A phenylalanine on a helix, ringed by polar and charged neighbours, marked this site on a methyltransferase type 11 domain-containing protein from flowering plants (Mesangiospermae). The binder was a nanobody. Every structure and effect I describe came from a computer prediction of the interface, and nothing was measured.

Here was the target: MSAPAMAKLLLVSVLETLGWRPSCLVAEHYEKVVGTDVSEDQLKLARPHPRIRYLYTPESITDDELVALIGGENSADLVTVAQAVHWFDLPKFYSNVTRLLRKPGGVIAVWGYNQIEVSPIFDPIMDRFHGTIVSHWHPKIQYVFDGYKTLPFPFESVGLGSEGKPILLDIPKKLSFEGFLKLLRSWSAVTTAKDQGVDLLSDGVVKEFERAWGGPGLVRSVVYKVFMIAGKVKL

And the starting nanobody: QVQLQESGGGLVQAGGSLRLSCAASGSTFSRLRMGWYRQAPGKQREFVAISNKYSSSYAGSVKGRFTISRDNAKNTVYLQMNSLEPEDTAVYYCNVEDSSGDYWGQGTQVTVSA

Backbone model:
């Protein structure tokens, strides 16, 4: 029996977003996965998987080199980008995706989140914290803030969102208080402020979150408010 | 279940201003993705503006002329429309976007005369 009924190539542009390990989650559904990142450090954190090949793609890579490295023209059945597409040079990225996607039928899906829901007591505290850090975000984060509502997305809809109309999903996950703090510390606004000598997660802020969480040992079921757009090459 | 009620439509001359209001009931208002769409006769309903707790975003055709704002105490979102043009004539619909689906008001007519 032929195990590879068809070559299925998945490109994942961000490997460790949200602690979900997107490349590992999708590997169960594809014969081949290529995971790429511009950061060697992120690639070192990637979870090994027999069907996943992790590739360093430095910012200096040419478009032709990138396309060849991933698998060539028309090689990809699915391209996914988790919590990262807003950082890209979008015209250049979409041109490369158009080259890589199988025609007809190859799909690109981009997704992210901009809030989590924890509890009625916790959520107002999180909203205030978010308000205090807003000035520390890079302007490109605006696409995330509007939930990809205004993200350019020049692909034909496949019924899972479209340009101007992302699909909205409530994704439940279990999260420890330590996991919550790690998530906040991973936010670029927080790391940027810290590099400039401002600790947005001061002891006082952390204690306020901890009390509202219900204590440092409590694991909560939280809801990520996810937005996604998927599409295929317009022919 | 979210219920939406628009008000503030009317007739105005080109260059004029109107302020639309949309009162919402139900769920946590400050976190709702609330916005405005419009539909001119014979055209598809089109996006105008959206607001959530983090930001506001606008269609290119209204940027700089229209401003969306919120009053969480009144559970109300507003659309301030300035420098109105005849092309802005449409029924304006308040909208909430949610994972359970979209919620719409009944619409309010805005007519801009030359």
């Amino acid at each position: 029996m032929s195990a590879p009924a068809m070559a299925k190539l998945l490109l994942v542009s961000v490997l460790e977003t949200l602690g979900w390990r997107p490349s590992c989650l999708v590997a169960e559904h594809y014969e081949k996965v290529v995971g790429t990142d511009v950061s060697e450090d992120q690639l070192k954190l990637a979870r090994p998987h027999p069907r996943i090949r992790y590739l360093y793609t430095p910012e200096s890579i040419t478009d032709d080199e990138l396309v060849a490295l991933i698998g060539g023209e028309n090689s990809a059945d699915l391209v996914t980008v988790a919590q990262a597409v807003h950082w890209f040079d979008l015209p250049k990225f979409y041109s490369n995706v158009t080259r890589l996607l199988r025609k007809p039928g190859g799909v690109i899906a981009v997704w992210g989140y901009n809030q989590i829901e924890v509890s009625p007591i916790f959520d107002p505290i999180m909203d205030r914290f978010h308000g205090t850090i807003v000035s520390h975000w890079h302007p490109k984060i605006q696409y995330v803030f509007d939930g990809y509502k205004t993200l350019p997305f020049p692909f034909e809809s496949v019924g899972l969102g479209s340009e101007g109309k992302p699909i909205l999903l409530d994704i439940p996950k279990k999260l420890s208080f330590e996991g919550f703090l790690k998530l906040l510390r991973s936010w670029s606004a927080v790391t940027t402020a810290k590099d400039q000598g401002v600790d947005l997660l001061s002891d006082g802020v952390v204690k306020e979150f901890e009390r509202a969480w219900g204590g440092p040992g409590l694991v909560r079921s939280v809801v990520y408010k996810v937005f996604m757009i998927a599409g295929k090459v317009k022919l | 279940q979210v219920q939406l009620q628009e008000s503030g439509g009317g007739l105005v001359q080109a260059g004029g201003s109107l302020r639309l209001s949309c009162a919402a009931s139900g769920s946590t208002f400050s976190r709702l993705r609330m916005g405005w769409y419009r539909q001119a006769p014979g055209k598809q309903r089109e996006f105008v503006a959206i607001s959530n707790k983090y930001s506001s975003s606008y269609a290119g055709s209204v940027k700089g002329r229209f401003t969306i704002s919120r009053d969480n105490a009144k559970n109300t979102v507003y659309l301030q429309m300035n420098s109105l043009e005849p092309e802005d004539t449409a029924v304006y619909y308040c909208n909430v976007e949610d994972s359970s689906g979209d919620y719409w008001g009944q619409g309010t007519q805005v007519t801009v005369s030359a």

That phenylalanine was the target's Phe145. Numbering runs sequentially along each chain, and every residue I mention from 114 upward is the target's, the rest the binder's. Each design was built on the best so far, the working design.

We began in CDR2 with Y54H and S57F. Tyr54 lay against the target's His130 and Phe145, while Ser57 hydrogen-bonded to Gln142 and Asp146. So, this variant versus the start: it was predicted to bind far more weakly. No reliable pose emerged. Phenylalanine cannot make serine's side-chain hydrogen bonds, which may have contributed.

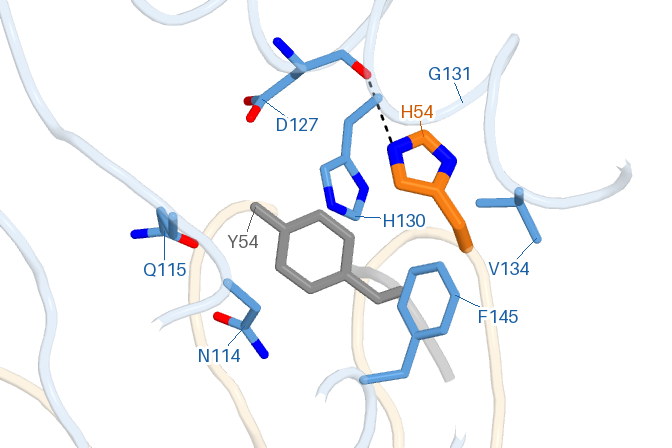
Y54H beside the target's His130 and Phe145, with the old side chain gray, the new one orange and target residues blue. These views use one predicted model apiece and draw its polar contacts as dashes; only those that persist from model to model count as bonds in the text.

Next came T28D, D98S and S99T. Thr28 had no lasting contact, Asp98 grazed the target's Leu168 and Lys225, and Ser99, in CDR3, met Leu168 and Leu169 and hydrogen-bonded to Asp170. These substitutions produced much looser predicted binding, with no dependable placement. Perhaps threonine's extra methyl crowded the target strand.

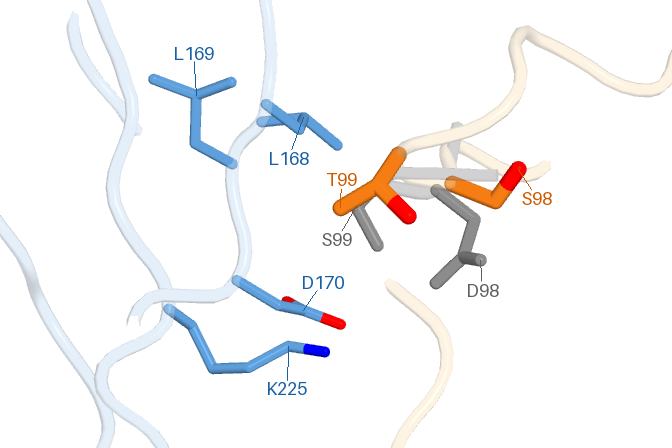
S99T and D98S near the target's Leu168, Leu169, Asp170 and Lys225.

Y54T and S56R replaced the ring against the target's His130 and Phe145 and a serine that brushed Gln142. It would seem that they left predicted affinity far lower. The pose was uncertain, but threonine may have been too short to fill the ring's place.

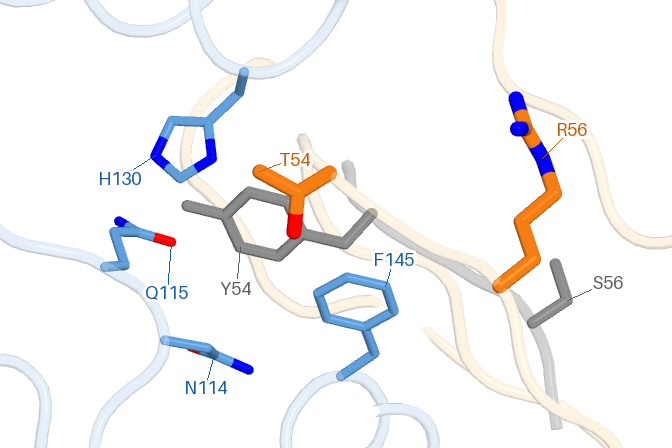
Y54T and S56R, with the target's His130 and Phe145.

Then came K53N and S55A. Lys53 lay along the target's Gln115 and formed a salt bridge with Asp127, and Ser55 rested on Phe145. Computed affinity turned out higher, and this became the working design. Asn53 only skimmed Asp127, Ala55 stayed on Phe145, and Tyr54 now leaned on Asp127 and His130. A methyl plausibly suited the aromatic ring better than a hydroxyl did, though either substitution could have been responsible.

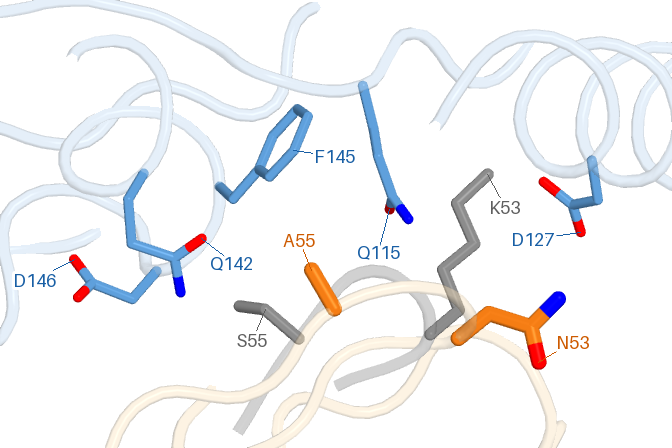
K53N and S55A near the target's Gln115, Asp127 and Phe145.

Y54T and D102N replaced that tyrosine and a CDR3 aspartate paired with the target's Lys165. Against the working design, this variant was predicted to bind far more weakly. It found no convincing pose, possibly through losing both packing and a charge pair.

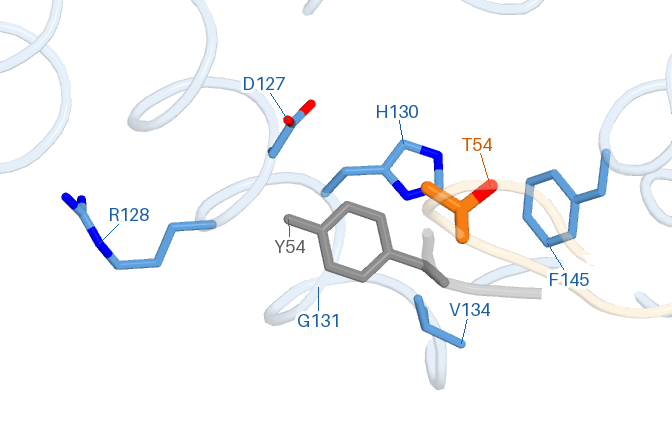
Y54T, laid onto the earlier pose, near the target's Asp127 and His130.

Another design combined R31V, R33T and Y54I. In CDR1, Arg31 formed salt bridges with the target's Asp123 and Asp127 and bonded to the Ile116 backbone, while Arg33 bonded to the Asp146 backbone. Tyr54 touched Asp127 and His130. The combination produced much looser modelled binding, without a trustworthy pose. Taking arginines away from an acidic surface seemed a likely cost.

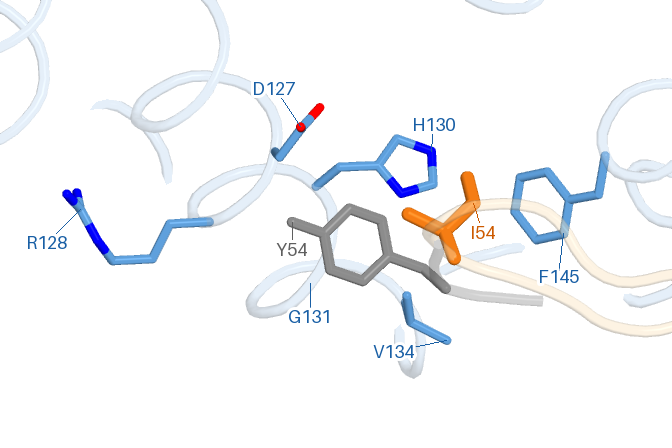
Y54I, laid onto the earlier pose, near the target's His130 and Phe145.

Y54F, A55I and E97I changed the same tyrosine, the alanine on the target's Phe145, and a CDR3 glutamate paired with Lys149. They appeared to leave predicted affinity far lower. No clear arrangement emerged, so the missing hydroxyl, the added bulk and the lost charge all remained suspects.

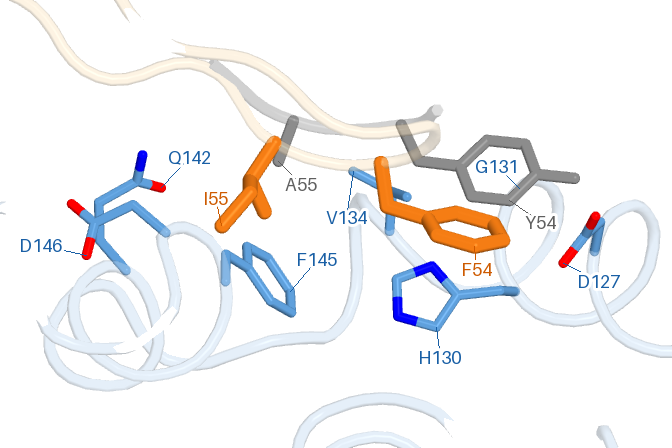
Y54F and A55I, laid onto the earlier pose, near the target's His130 and Phe145.

N53Y and D98I altered two light contacts, Asn53 with the target's Asp127, and Asp98 with Leu168 and Lys225. Predicted affinity turned out lower. Yet Tyr53 settled against Gln115 and hydrogen-bonded to Asp127, Tyr54 gained a bond to the Asn114 backbone, and Ile98 still grazed Leu168. The contacts did not explain the loss.

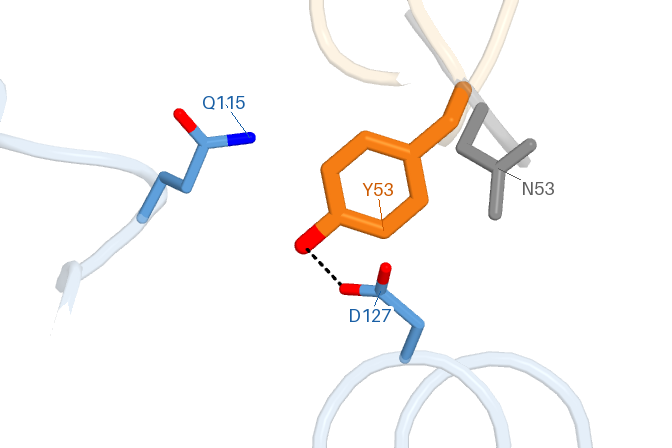
N53Y beside the target's Gln115 and Asp127.

Y54I and D98K replaced the tyrosine on the target's Asp127 and His130 and the aspartate near Leu168 and Lys225. So, this variant versus the working design: it was predicted to bind more tightly, and both substitutions were carried forward. Ile54 nestled among Asn114, His130 and Phe145, Asn53 gained a hydrogen bond to Gln115, and Lys98 merely brushed Leu168. An aliphatic side chain may have fitted that patch better, although Lys98 could have contributed. The earlier loss involving Y54I now pointed toward the arginines.

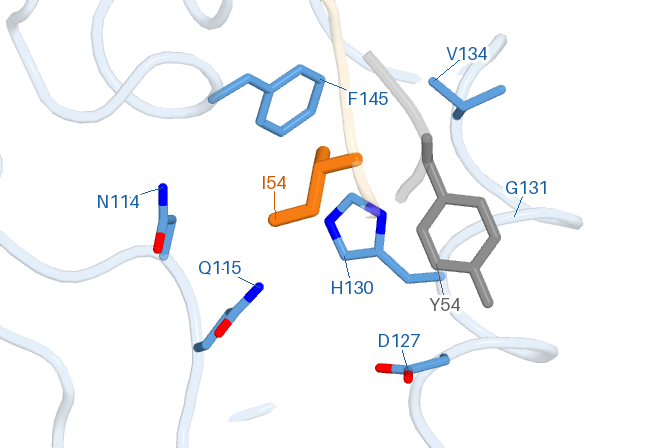
Y54I among the target's Asn114, His130 and Phe145.

R31Y, S57P and E97Q changed the arginine paired with the target's Asp123 and Asp127, the serine bonded to Gln142 and Asp146, and the glutamate paired with Lys149. They produced far looser computed binding. The nanobody could not be placed reliably, probably because none of the replacements could form the original salt bridges or hydroxyl bonds.

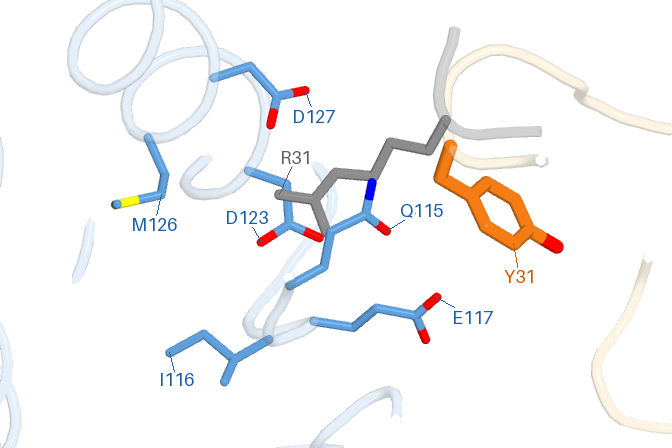
R31Y, laid onto the earlier pose, near the target's Ile116, Asp123 and Asp127.

Then came N52R and S99G. Asn52 hydrogen-bonded to the target's Phe145 backbone, and Ser99 to Asp170. It would seem that the pair left modelled affinity much lower. The nanobody sat differently, with Arg52 just reaching Asn114 and His130 and the Gly99 backbone bonding to Lys225. Arginine may have been too long for asparagine's place.

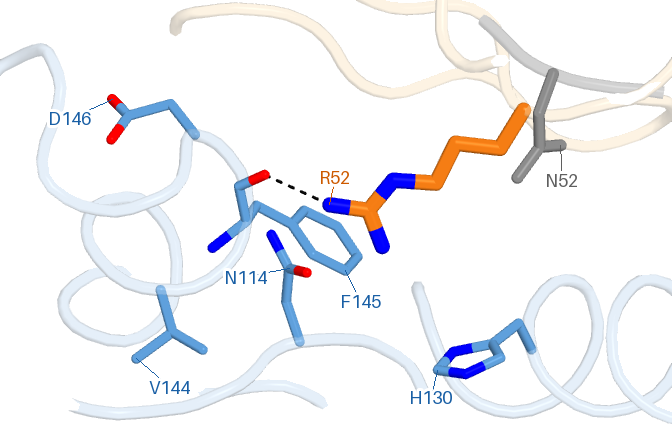
N52R near the target's Asn114, His130 and Phe145, with the old binder laid onto the new pose.

N53Y and D102A replaced an asparagine now bonded to the target's Gln115 and Asp127, and the aspartate paired with Lys165. Expected affinity turned out lower. Tyr53 lay against Gln115, Asp127 and His130 without those bonds, and Ala102 made no lasting contact. Added packing apparently did not repay the lost polar interactions.

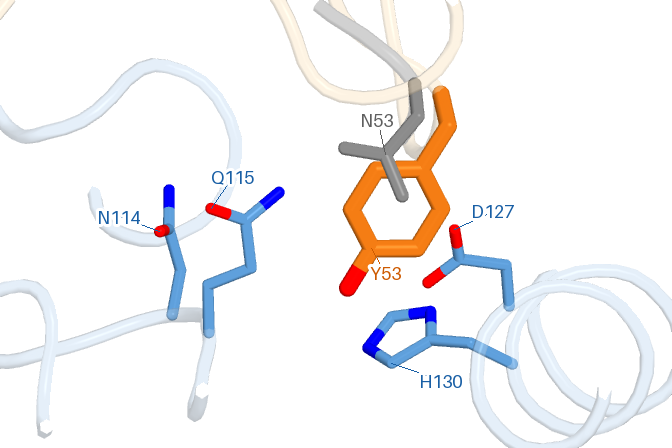
N53Y beside the target's Gln115, Asp127 and His130.

R33S, N52H and N53T changed residues bonded, respectively, to the target's Asp146 backbone, its Phe145 backbone, and Gln115 and Asp127. Against the working design, this variant was predicted to bind far more weakly. Ser33 lost touch, His52 merely rested on Phe145 and Asp146, Thr53 grazed Gln115, and Ile54 left Asn114. The vanished hydrogen bonds were the likely cause.

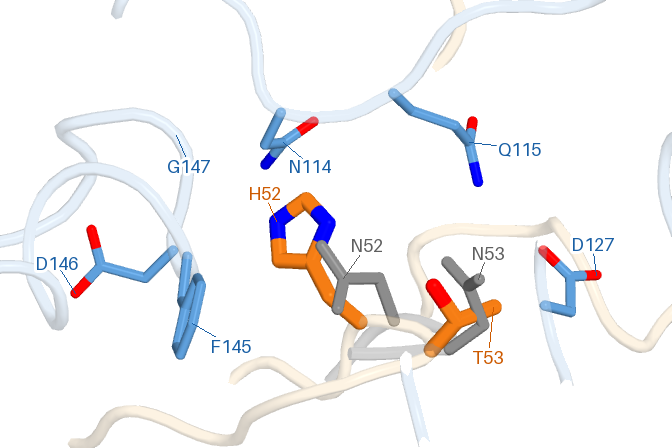
N52H and N53T near the target's Gln115, Phe145 and Asp146.

R31W and R33Y put aromatics in place of the arginines engaging the target's Asp123, Asp127 and Asp146. This produced much looser predicted binding and no credible pose. Only the arginines had changed, suggesting that at least one supplied charge or hydrogen bonding that a ring could not replace.

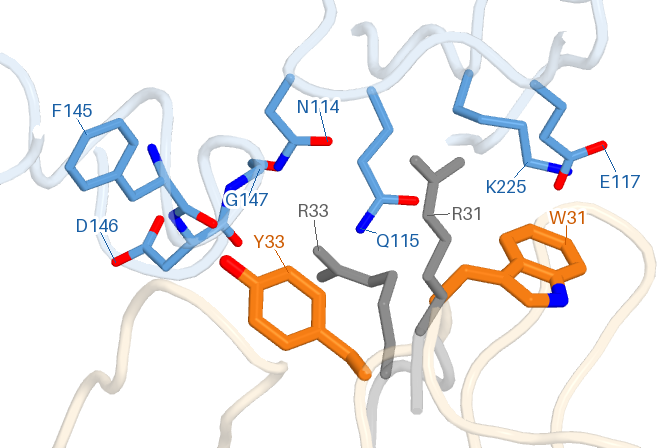
R31W and R33Y, laid onto the earlier pose, near the target's Gln115 and Asp146.

I50V and S99N altered a CDR2 isoleucine against the target's Lys149 and the serine at Leu168 and Asp170. They seemed to leave computed affinity lower. Both new residues kept those contacts, and the binder's Phe47 even gained one with Thr150, so the reason stayed unclear.

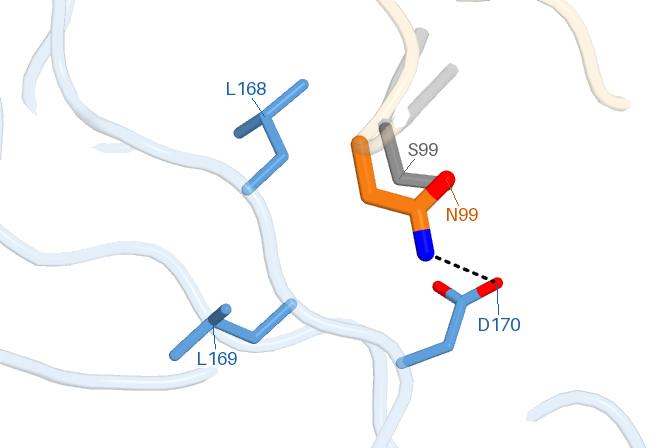
S99N beside the target's Leu168, Leu169 and Asp170.

T28P, M34I and I54L changed two CDR1 residues without lasting target contacts and the isoleucine among Asn114, His130 and Phe145. Predicted affinity turned out higher, and all three were kept. Leu54 held those neighbours and added Gln115, while Glu97 gained a salt bridge to Lys165. Leucine's shape may have fitted better, or the other substitutions may have steadied CDR1.

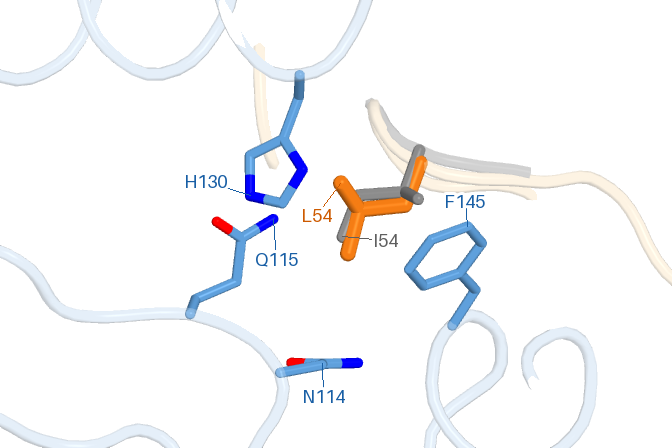
I54L among the target's Asn114, Gln115, His130 and Phe145.

That design was the best overall, carrying T28P, M34I, K53N, Y54L, S55A and D98K. Its interface was modelled with confidence, and it was predicted to bind far more tightly than the start.

Its sequence was: QVQLQESGGGLVQAGGSLRLSCAASGSPFSRLRIGWYRQAPGKQREFVAISNNLASSYAGSVKGRFTISRDNAKNTVYLQMNSLEPEDTAVYYCNVEKSSGDYWGQGTQVTVSA

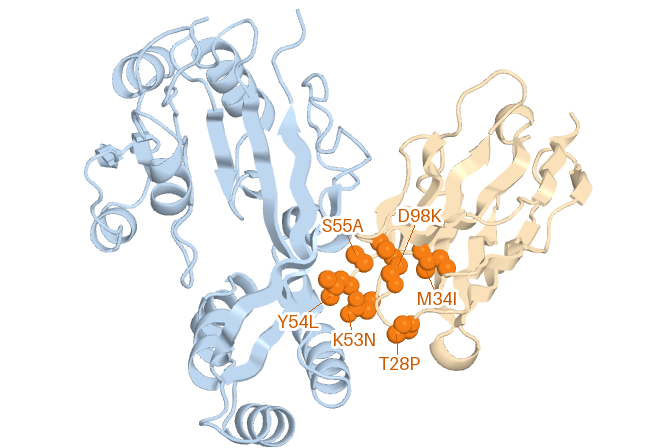
The final complex, with the target pale blue, the binder pale orange and side chains that differ from the start as orange spheres.

So what did this target want? The predictions favored a small nonpolar centre on the binder, with leucine or isoleucine at 54 among the target's Asn114, His130 and Phe145, and alanine at 55. Around it they favored short hydrogen-bonding side chains: Asn52 to the Phe145 backbone, Asn53 to Gln115 and Asp127, Ser57 to Gln142 and Asp146, and Ser99 to Asp170.

They also favored matched charges, with the binder's Arg31 facing Asp123 and Asp127, Arg33 at the Asp146 backbone, and Glu97 and Asp102 facing the target's Lys149 and Lys165. The binder's Tyr37, Phe47 and Ile50 further surrounded Lys149. Designs fared worse when they removed those charges, enlarged 52, 57 or 99, or put tyrosine at 53 or threonine or histidine at 54. Because substitutions always came in groups, each single-position preference remained an inference.